Biochemist: The target is a HAD hydrolase of family IA, variant 1, from Bacillota, possibly just one domain of it. The starting design is an 87-residue minibinder.

Target: MYRYAFFDLDGTLTDSSEGIINSIKYALEKKGYPIPDETELLKFIGPPLADSFAGYLNLPKDQAQDMVDTYREYFAVKGLFENRVYDGAESMLAKLNRAGVELVLATSKPEKFARQILEHFELDKYFEHVVGATLDGKLGRKSDIIKKALKDLEIKDHQQVIMIGDREYDISGANDSRLDSIGVLYGFGRREELSQAGATQIAESTEEVVKYVLGQDAN

Starting design: SMSDEELVLAIHAIRRQLRRLAASGHATIKRLFERFIRVMERLPSANSAQLRRMFRQGMELLRQAEAAARRSGIPVGRSSRLARLRQ

Here is the predicted structure of the unmutated complex.
């Protein structure tokens, strides 16, 4: 049984694909770029947004940041709320809360937006702590966000912590701090990605996440 | 009165407020926070009566921590959930 559960947001608690995709489309259209297929747009979910724009459009850093700023024009107003909570996600948080597990949000999404999303869905009440990216991007890598969360809560025994996420970045970020991890299959990443990153467990449902966190055999 | 679910949320809110105050480094506040952490070790097995006792004990420890903070000039801050429960 873990004492602390660190959660990603996008693809783990919320399906944010609609809002993110619409915000990317807005930025691409406004800057005169063609709109790729949805499959390409979904690859933007997980890594830092500036890196995704830079890589996809082959842009230098300042032009990638201009795309991020344009994306945020739509995201801050509409995209933020083009979102939904995964079935079973709130029940999972409530069960872990009842069991005494301390819940921490650890997201590459800007912390301001992450807090607004949690408040919108009334999920903020379950979280002991929220750590997200800075708007300027100086804090945005999952590894650094996890390290900050550990420091803020003065967590010394990393074996008491498990990271739950849907992308390889969640798993590799956990590994950098020697945390156990759960890769979830109901989000945006595939089993191969999570397994190759070294996830401690792979969960097909929010119920399996609860069982793993509480030390109950899911098999 | 409060449901078990509301009690659990309130107990966690008390811990968050105690942790925030203890971050000042104040020795008495840190001891009160650590004392409540030990109380919360029984949370998984607590029935409704035990949850209510935990909540009352937590509110008392928080009141003591807030008083110590005020005497030392440490900002107390507010929790909207806890403010409603004190009425």
């Amino acid at each position: 049984m873990y004492r602390y559960a660190f959660f990603d947001l996008d693809g783990t608690l919320t399906d944010s694909s609609e809002g993110i995709i619409n915000s990317i489309k807005y930025a691409l259209e406004k800057k005169g770029y063609p709109i790729p297929d949805e499959t390409e747009l979904l690859k933007f979910i997980g890594p830092p947004l500036a890196d995704s724009f830079a890589g996809y459009l082959n842009l230098p850093k300042d032009q990638a940041q201009d795309m991020v700023d344009t994306y945020r024009e739509y995201f801050a107003v509409k995209g933020l709320f083009e979102n939904r909570v995964y079935d079973g996600a709130e029940s999972m948080l409530a069960k872990l809360n009842r069991a005494g597990v301390e819940l921490v949000l650890a997201t590459s999404k800007p912390e301001k937006f992450a807090r607004q999303i949690l408040e919108h869905f009334e999920l903020d009440k379950y979280f002991e702590h929220v750590v997200g990216a800075t708007l300027d991007g100086k804090l945005g890598r999952k590894s650094d966000i996890i390290k900050k969360a550990l420091k803020d809560l003065e967590i010394k025994d990393h074996q008491q912590v498990i990271m739950i996420g849907d992308r390889e970045y969640d798993i590799s970020g956990a590994n950098d701090s020697r945390l156990d991890s759960i890769g979830v299959l109901y989000g945006f990443g595939r089993r191969e990605e999570l397994s190759q990153a070294g996830a401690t467990q792979i969960a097909e449902s929010t119920e399996e996440v609860v069982k793993y966190v509480l030390g109950q055999d899911a098999n | 009165s409060m449901s078990d679910e509301e009690l659990v949320l309130a107990i966690h809110a008390i811990r968050r407020q105690l942790r925030r105050l203890a971050a000042s480094g104040h020795a008495t506040i840190k001891r009160l926070f650590e004392r409540f952490i030990r109380v919360m070790e029984r949370l998984p097995s607590a029935n409704s009566a035990q949850l209510r006792r935990m909540f009352r004990q937590g509110m008392e420890l928080l009141r003591q921590a807030e008083a110590a903070a005020r005497r030392s000039g440490i900002p107390v801050g507010r929790s909207s959930r806890l403010a409603r429960l004190r009425q």

How does it sit?

Structural biologist: All structures and binding effects here are computed predictions, not measurements. On the binder's first helix, Val8 rests against target Asn97 and Arg98, and Leu9 against target Lys125 and Tyr126. Binder His12 touches target Gly100 and hydrogen-bonds to the Asn97 backbone. Binder Arg15 and Arg19 form salt bridges with target Glu102 and Glu128, while binder Arg16 leans on Glu128. Binder Leu43 and Pro44 in the second helix, and Ala46 in the following loop, offer backbone hydrogen bonds to target Arg98.

Biochemist: Each step makes replacements in the parent, the best binder so far. Say whether Val8 to Ile, Leu9 to Asn, Arg19 to Lys and Leu43 to Met together raise binding.

Structural biologist: They don't; predicted binding falls sharply. No reliable placement emerges, so the new contacts are unknown. Asn9 puts a polar group where leucine meets the target's Tyr126 ring, and Lys19 has less reach toward the glutamates, but I can't single out a cause. The parent stays.

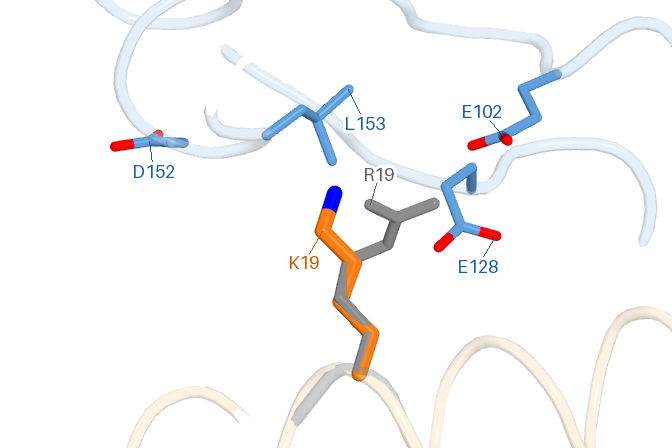
Arg19 to Lys, overlaid on the parent's pose near target Glu102, Glu128, Asp152 and Leu153, with the old side chain gray, the new orange and target residues blue. Only one of the repeated predictions is pictured each time, with dashes for its possible hydrogen bonds; a bond that most other predictions lack is treated as absent in the text.

Biochemist: If Val8 to Asp, Leu9 to Ile, Arg19 to His and Ile37 to Tyr went in, would the complex be more or less stable?

Structural biologist: Much less stable, by prediction, with no trustworthy pose. Asp8 brings charge to a nonpolar contact, and His19 is shorter than arginine and mostly neutral, a poor recipe for salt bridges. Either could contribute. Ile37 only grazes target Arg3 in the parent, which we keep.

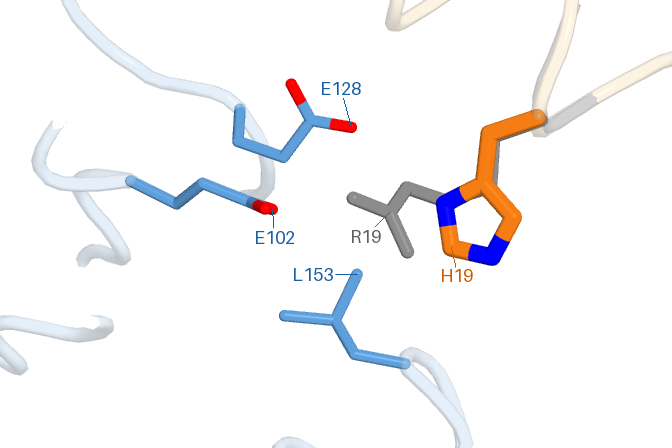
Arg19 to His, superimposed on the parent's pose, with target Glu102, Glu128 and Leu153.

Biochemist: Would Leu43 to Gln alone strengthen the grip?

Structural biologist: No, the modelled grip is far weaker. Leu43 bonds to target Arg98 through its own backbone, whereas Gln43 hydrogen-bonds to the target backbone at Asn97 and Arg98. Binder Arg16 also gains a bond to the target's Lys125 backbone, while binder His12 loses touch with Gly100. Those contacts don't explain so large a loss, though new hydrogen bonds may gain little when they displace bonds to water. Leucine stays.

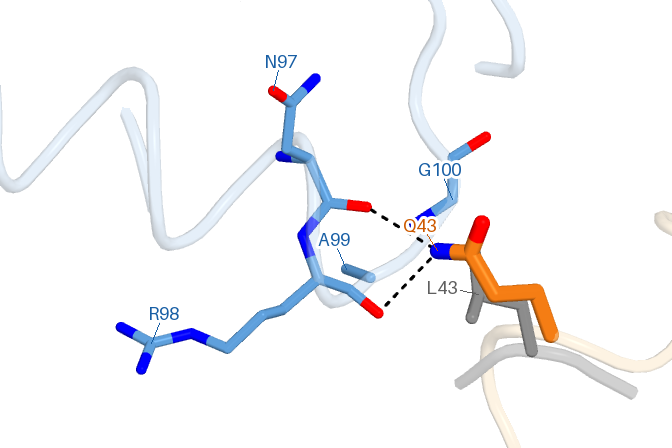
Leu43 to Gln beside target Asn97, Arg98, Ala99 and Gly100.

Biochemist: Does Ala46 to Gln raise binding?

Structural biologist: It doesn't; it lowers predicted binding greatly, and the binder's position becomes uncertain. Ala46 bonds to target Arg98 through its backbone, which glutamine could also do in principle. Perhaps the larger side chain crowds or reshapes the loop. We keep alanine.

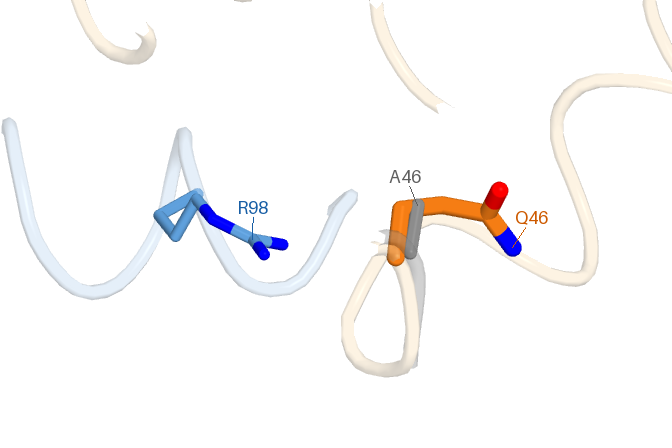
Ala46 to Gln, laid over the parent's pose next to target Arg98.

Biochemist: With Arg16 to Lys, is the complex more or less stable?

Structural biologist: More stable, according to the prediction. Lys16 keeps arginine's contact with target Glu128 and adds a hydrogen bond to the backbone of target Phe127. The charge is unchanged, so I infer that lysine's compact amino tip suits that spot better than a broad guanidinium group. This becomes the parent.

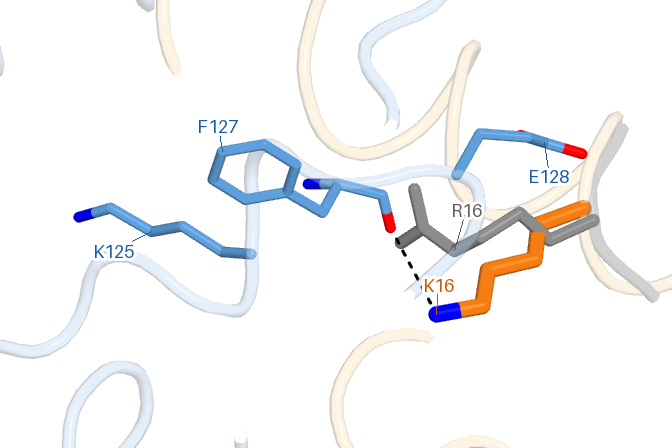
Arg16 to Lys with target Lys125, Phe127 and Glu128.

Biochemist: Would Ile37 to Gln, Pro44 to Arg, Arg53 to Glu and Arg81 to Gln tighten the hold?

Structural biologist: Yes, they strengthen predicted binding. Gln37 hydrogen-bonds to target Arg3, which isoleucine only brushed. Arg44 keeps proline's contact with target Ala99 and gives up the Arg98 bond, but reaches Met1 and hydrogen-bonds to the Leu214 backbone. Gln81, on the fourth helix, lies against target Lys125 and bonds to its backbone; arginine scarcely met that residue, perhaps because like charges repel. Position 53 has no lasting target contact either way. The credit belongs to the set, and all of it carries forward.

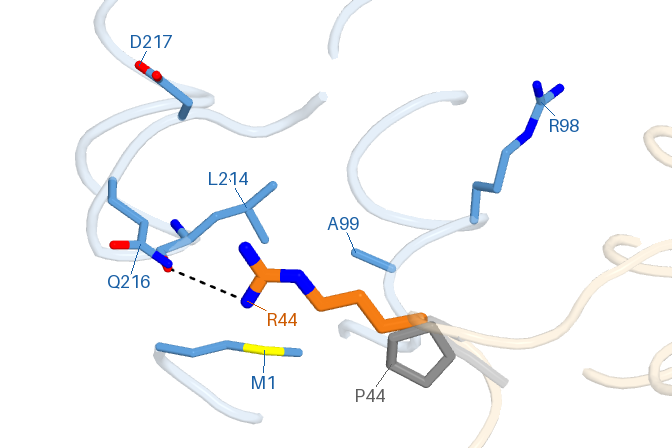
Pro44 to Arg among target Met1, Arg98, Ala99, Leu214, Gln216 and Asp217.

Biochemist: Say whether Arg44 to Lys raises binding.

Structural biologist: It doesn't; predicted binding is about flat. Lys44 loses target Met1 and Leu214, keeps Ala99, and restores the backbone bond to Arg98. Binder Leu43 also loses the contact it has with target Gly100 in the parent. The exchange seems roughly even, suggesting that arginine's extra reach is dispensable. The parent retains Arg44.

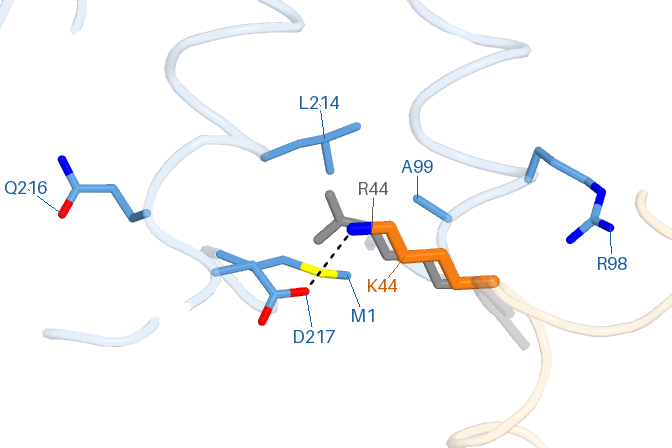
Arg44 to Lys, shown with target Met1, Arg98, Ala99, Leu214, Gln216 and Asp217.

Biochemist: How would stability respond to Leu9 to Phe, Arg19 to His, Arg44 to Ala and Gln81 to His?

Structural biologist: The computed complex is far less stable. Phe9 keeps leucine's neighbors. His19 touches target Tyr4 and hydrogen-bonds to Glu102 and the Leu153 backbone, but the salt bridges from this position vanish. Ala44 falls back on target Arg98 and Ala99, and His81 lets go of Lys125. Binder His12 and Arg15 gain hydrogen bonds, while Lys16 loses its bond to target Phe127. Lost charge pairing may matter, but the causes are entangled. Nothing carries forward.

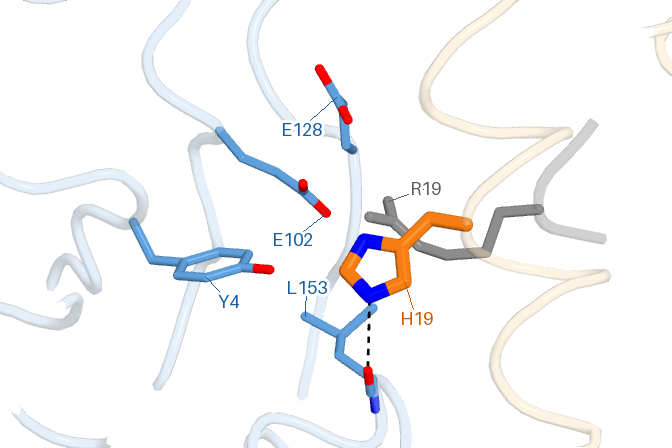
Arg19 to His with target Tyr4, Glu102, Glu128 and Leu153.

Biochemist: Would Glu5 to Arg, Val8 to Leu, Arg15 to Gly and Arg44 to Phe strengthen the grip?

Structural biologist: No, the expected grip is much weaker, and no dependable arrangement appears. Glu5 has no stable target contact to lose. Gly15, however, removes a partner for the target's glutamates and may loosen the helix, while Phe44's side chain cannot bond to target Leu214. These are suspects only, and the parent stands.

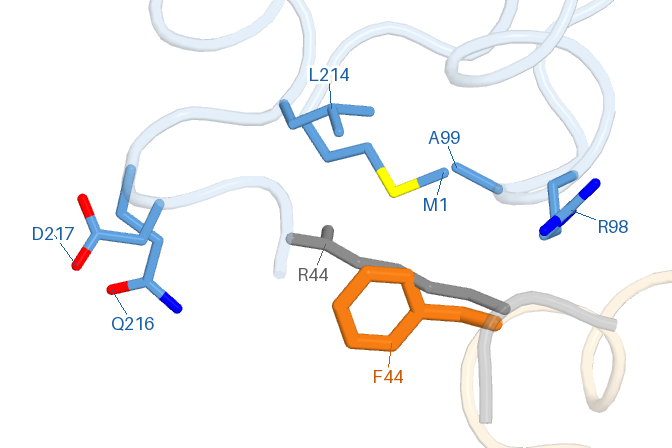
Arg44 to Phe, overlaid on the parent's pose, with target Met1, Arg98, Ala99, Leu214, Gln216 and Asp217.

Biochemist: Does Leu9 to Phe by itself raise binding?

Structural biologist: No, it lowers predicted binding steeply. Phe9 lies against target Lys125 and Tyr126 just as leucine does, so the contacts offer no explanation. A rigid ring may fit that surface less well. It could also account for much of the earlier loss in the set containing Phe9. Leucine stays.

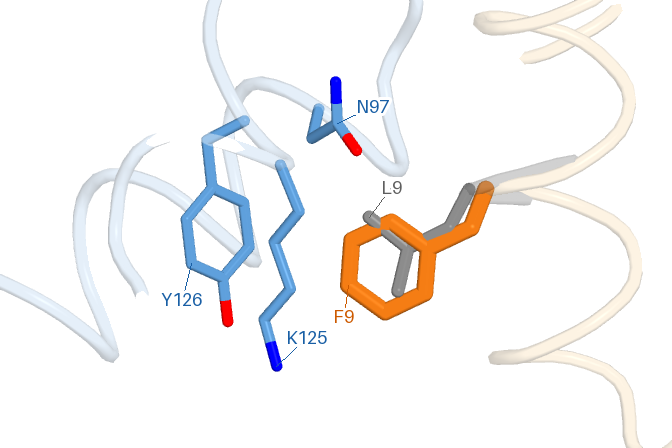
Leu9 to Phe near target Asn97, Lys125 and Tyr126.

Biochemist: If Lys16 to Asn went in, would the complex gain or lose stability?

Structural biologist: It is predicted to lose a great deal. Asn16 still touches target Glu128, but the Phe127 bond goes. Binder Arg19 loses its packing against Glu128, and binder Arg44 and Gln81 lose their bonds to the target backbone. Since arginine also serves here without the Phe127 bond, length and positive charge probably matter too. We keep lysine.

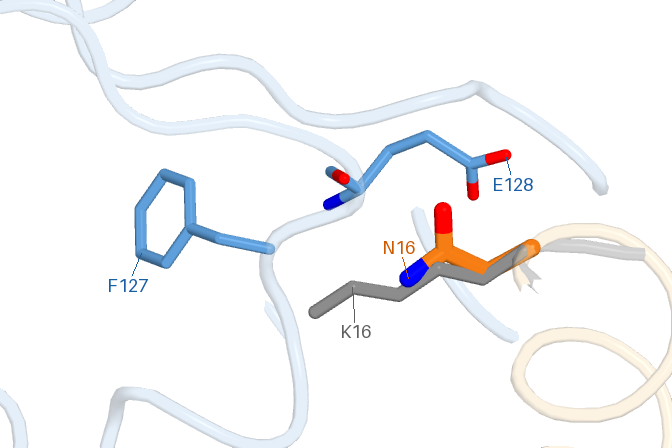
Lys16 to Asn beside target Phe127 and Glu128.

Biochemist: Would Leu9 to Ile, Arg15 to Lys, Lys16 to Val and Arg19 to Gln improve the hold?

Structural biologist: No, the modelled hold weakens greatly, with no credible pose. Val16 and Gln19 remove positive charge facing target Glu128, and isoleucine and valine, which branch near the backbone, favor a helix less. Lys15 can't be judged separately. The parent is unchanged.

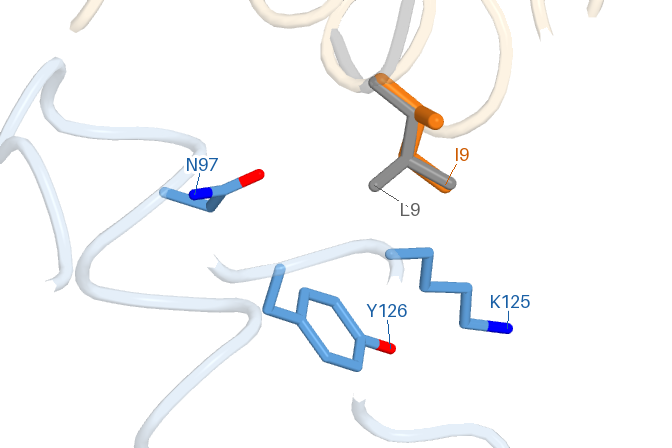
Leu9 to Ile, superimposed on the parent's pose, with target Asn97, Lys125 and Tyr126.

Biochemist: Say whether Arg15 to Trp raises binding.

Structural biologist: It doesn't; predicted binding drops heavily, and the docking is unresolved. Arg15 pairs with target Glu102 and Glu128, which a bulky, neutral indole cannot do. As this replacement comes alone, it is the most direct hint that the position needs that charge, although bulk may also hurt. Arginine stays.

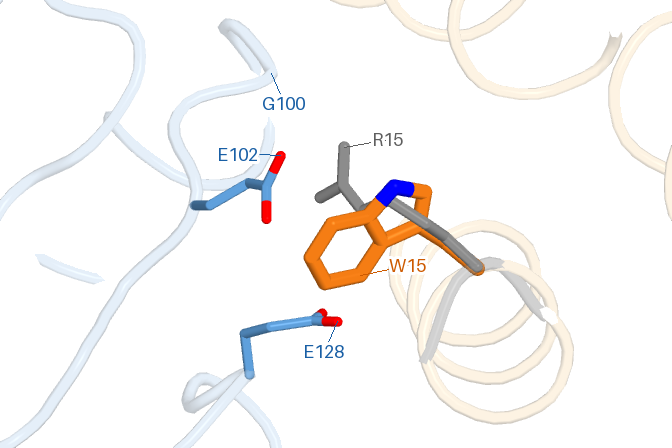
Arg15 to Trp, laid over the parent's pose, with target Gly100, Glu102 and Glu128.

Biochemist: Is the complex more or less stable with Leu9 to Gln, Arg15 to Met, Arg44 to Tyr and Gln81 to Leu?

Structural biologist: Far less stable in the prediction, with no convincing placement. Met15 cannot form salt bridges, Leu81's side chain cannot hydrogen-bond to target Lys125, and Gln9 makes a nonpolar contact polar. Tyr44's share is unknown. None is adopted.

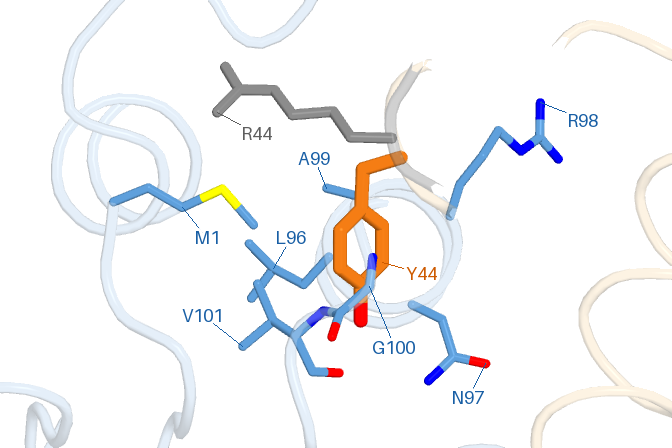
Arg44 to Tyr, overlaid on the parent's pose, with target Met1 and the stretch from Leu96 to Val101.

Biochemist: Would Arg15 to Glu, Leu43 to His, Arg44 to Lys and Gln81 to His strengthen the grip?

Structural biologist: No, the predicted grip is far weaker, and the pose is undetermined. Glu15 would face the target's glutamates with like charge, and His43 replaces the leucine lying against target Gly100. Lys44 is tolerated alone, so it is a less likely cause. The parent holds.

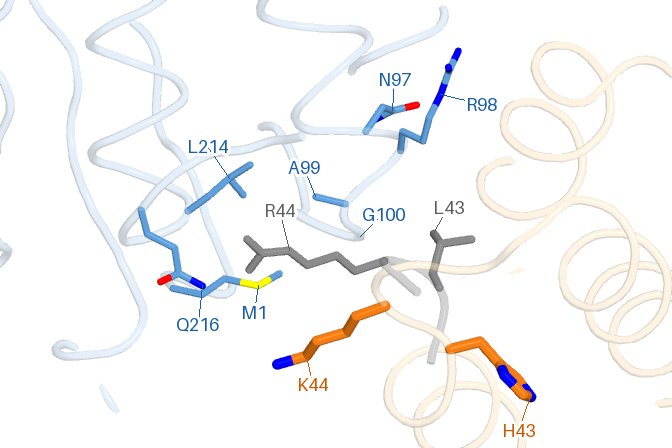
Arg44 to Lys and Leu43 to His, superimposed on the parent's pose, with target Met1, Asn97 through Gly100, Leu214 and Gln216.

Biochemist: Which design is best overall?

Structural biologist: The one combining Arg16 to Lys, Ile37 to Gln, Pro44 to Arg, Arg53 to Glu and Arg81 to Gln. Its predicted binding is far better than the start's, and its interface is modelled with confidence.

Final design: SMSDEELVLAIHAIRKQLRRLAASGHATIKRLFERFQRVMERLRSANSAQLREMFRQGMELLRQAEAAARRSGIPVGRSSQLARLRQ

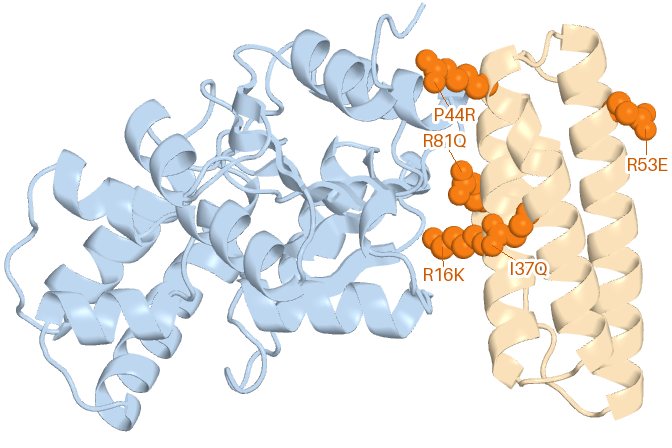
The final complex, with the target pale blue, the binder pale orange and side chains differing from the start as orange spheres.

Biochemist: So what does this target want from a binder?

Structural biologist: The predictions favor long, positive side chains on the first helix: Arg15 and Arg19 facing target Glu102 and Glu128, and Lys16 reaching the Phe127 backbone. They favor modest aliphatic side chains at Val8, Leu9 and Leu43, with His12 against target Asn97, although Val8 and Arg19 change only in groups and His12 is never varied. Around that core, binder Gln37 and Gln81 supply hydrogen bonds as part of a favorable set, and position 44 accepts arginine or lysine. The replacements to avoid are phenylalanine at 9, asparagine at 16, glutamine at 43 or 46, and tryptophan or, probably, any other loss of positive charge at 15.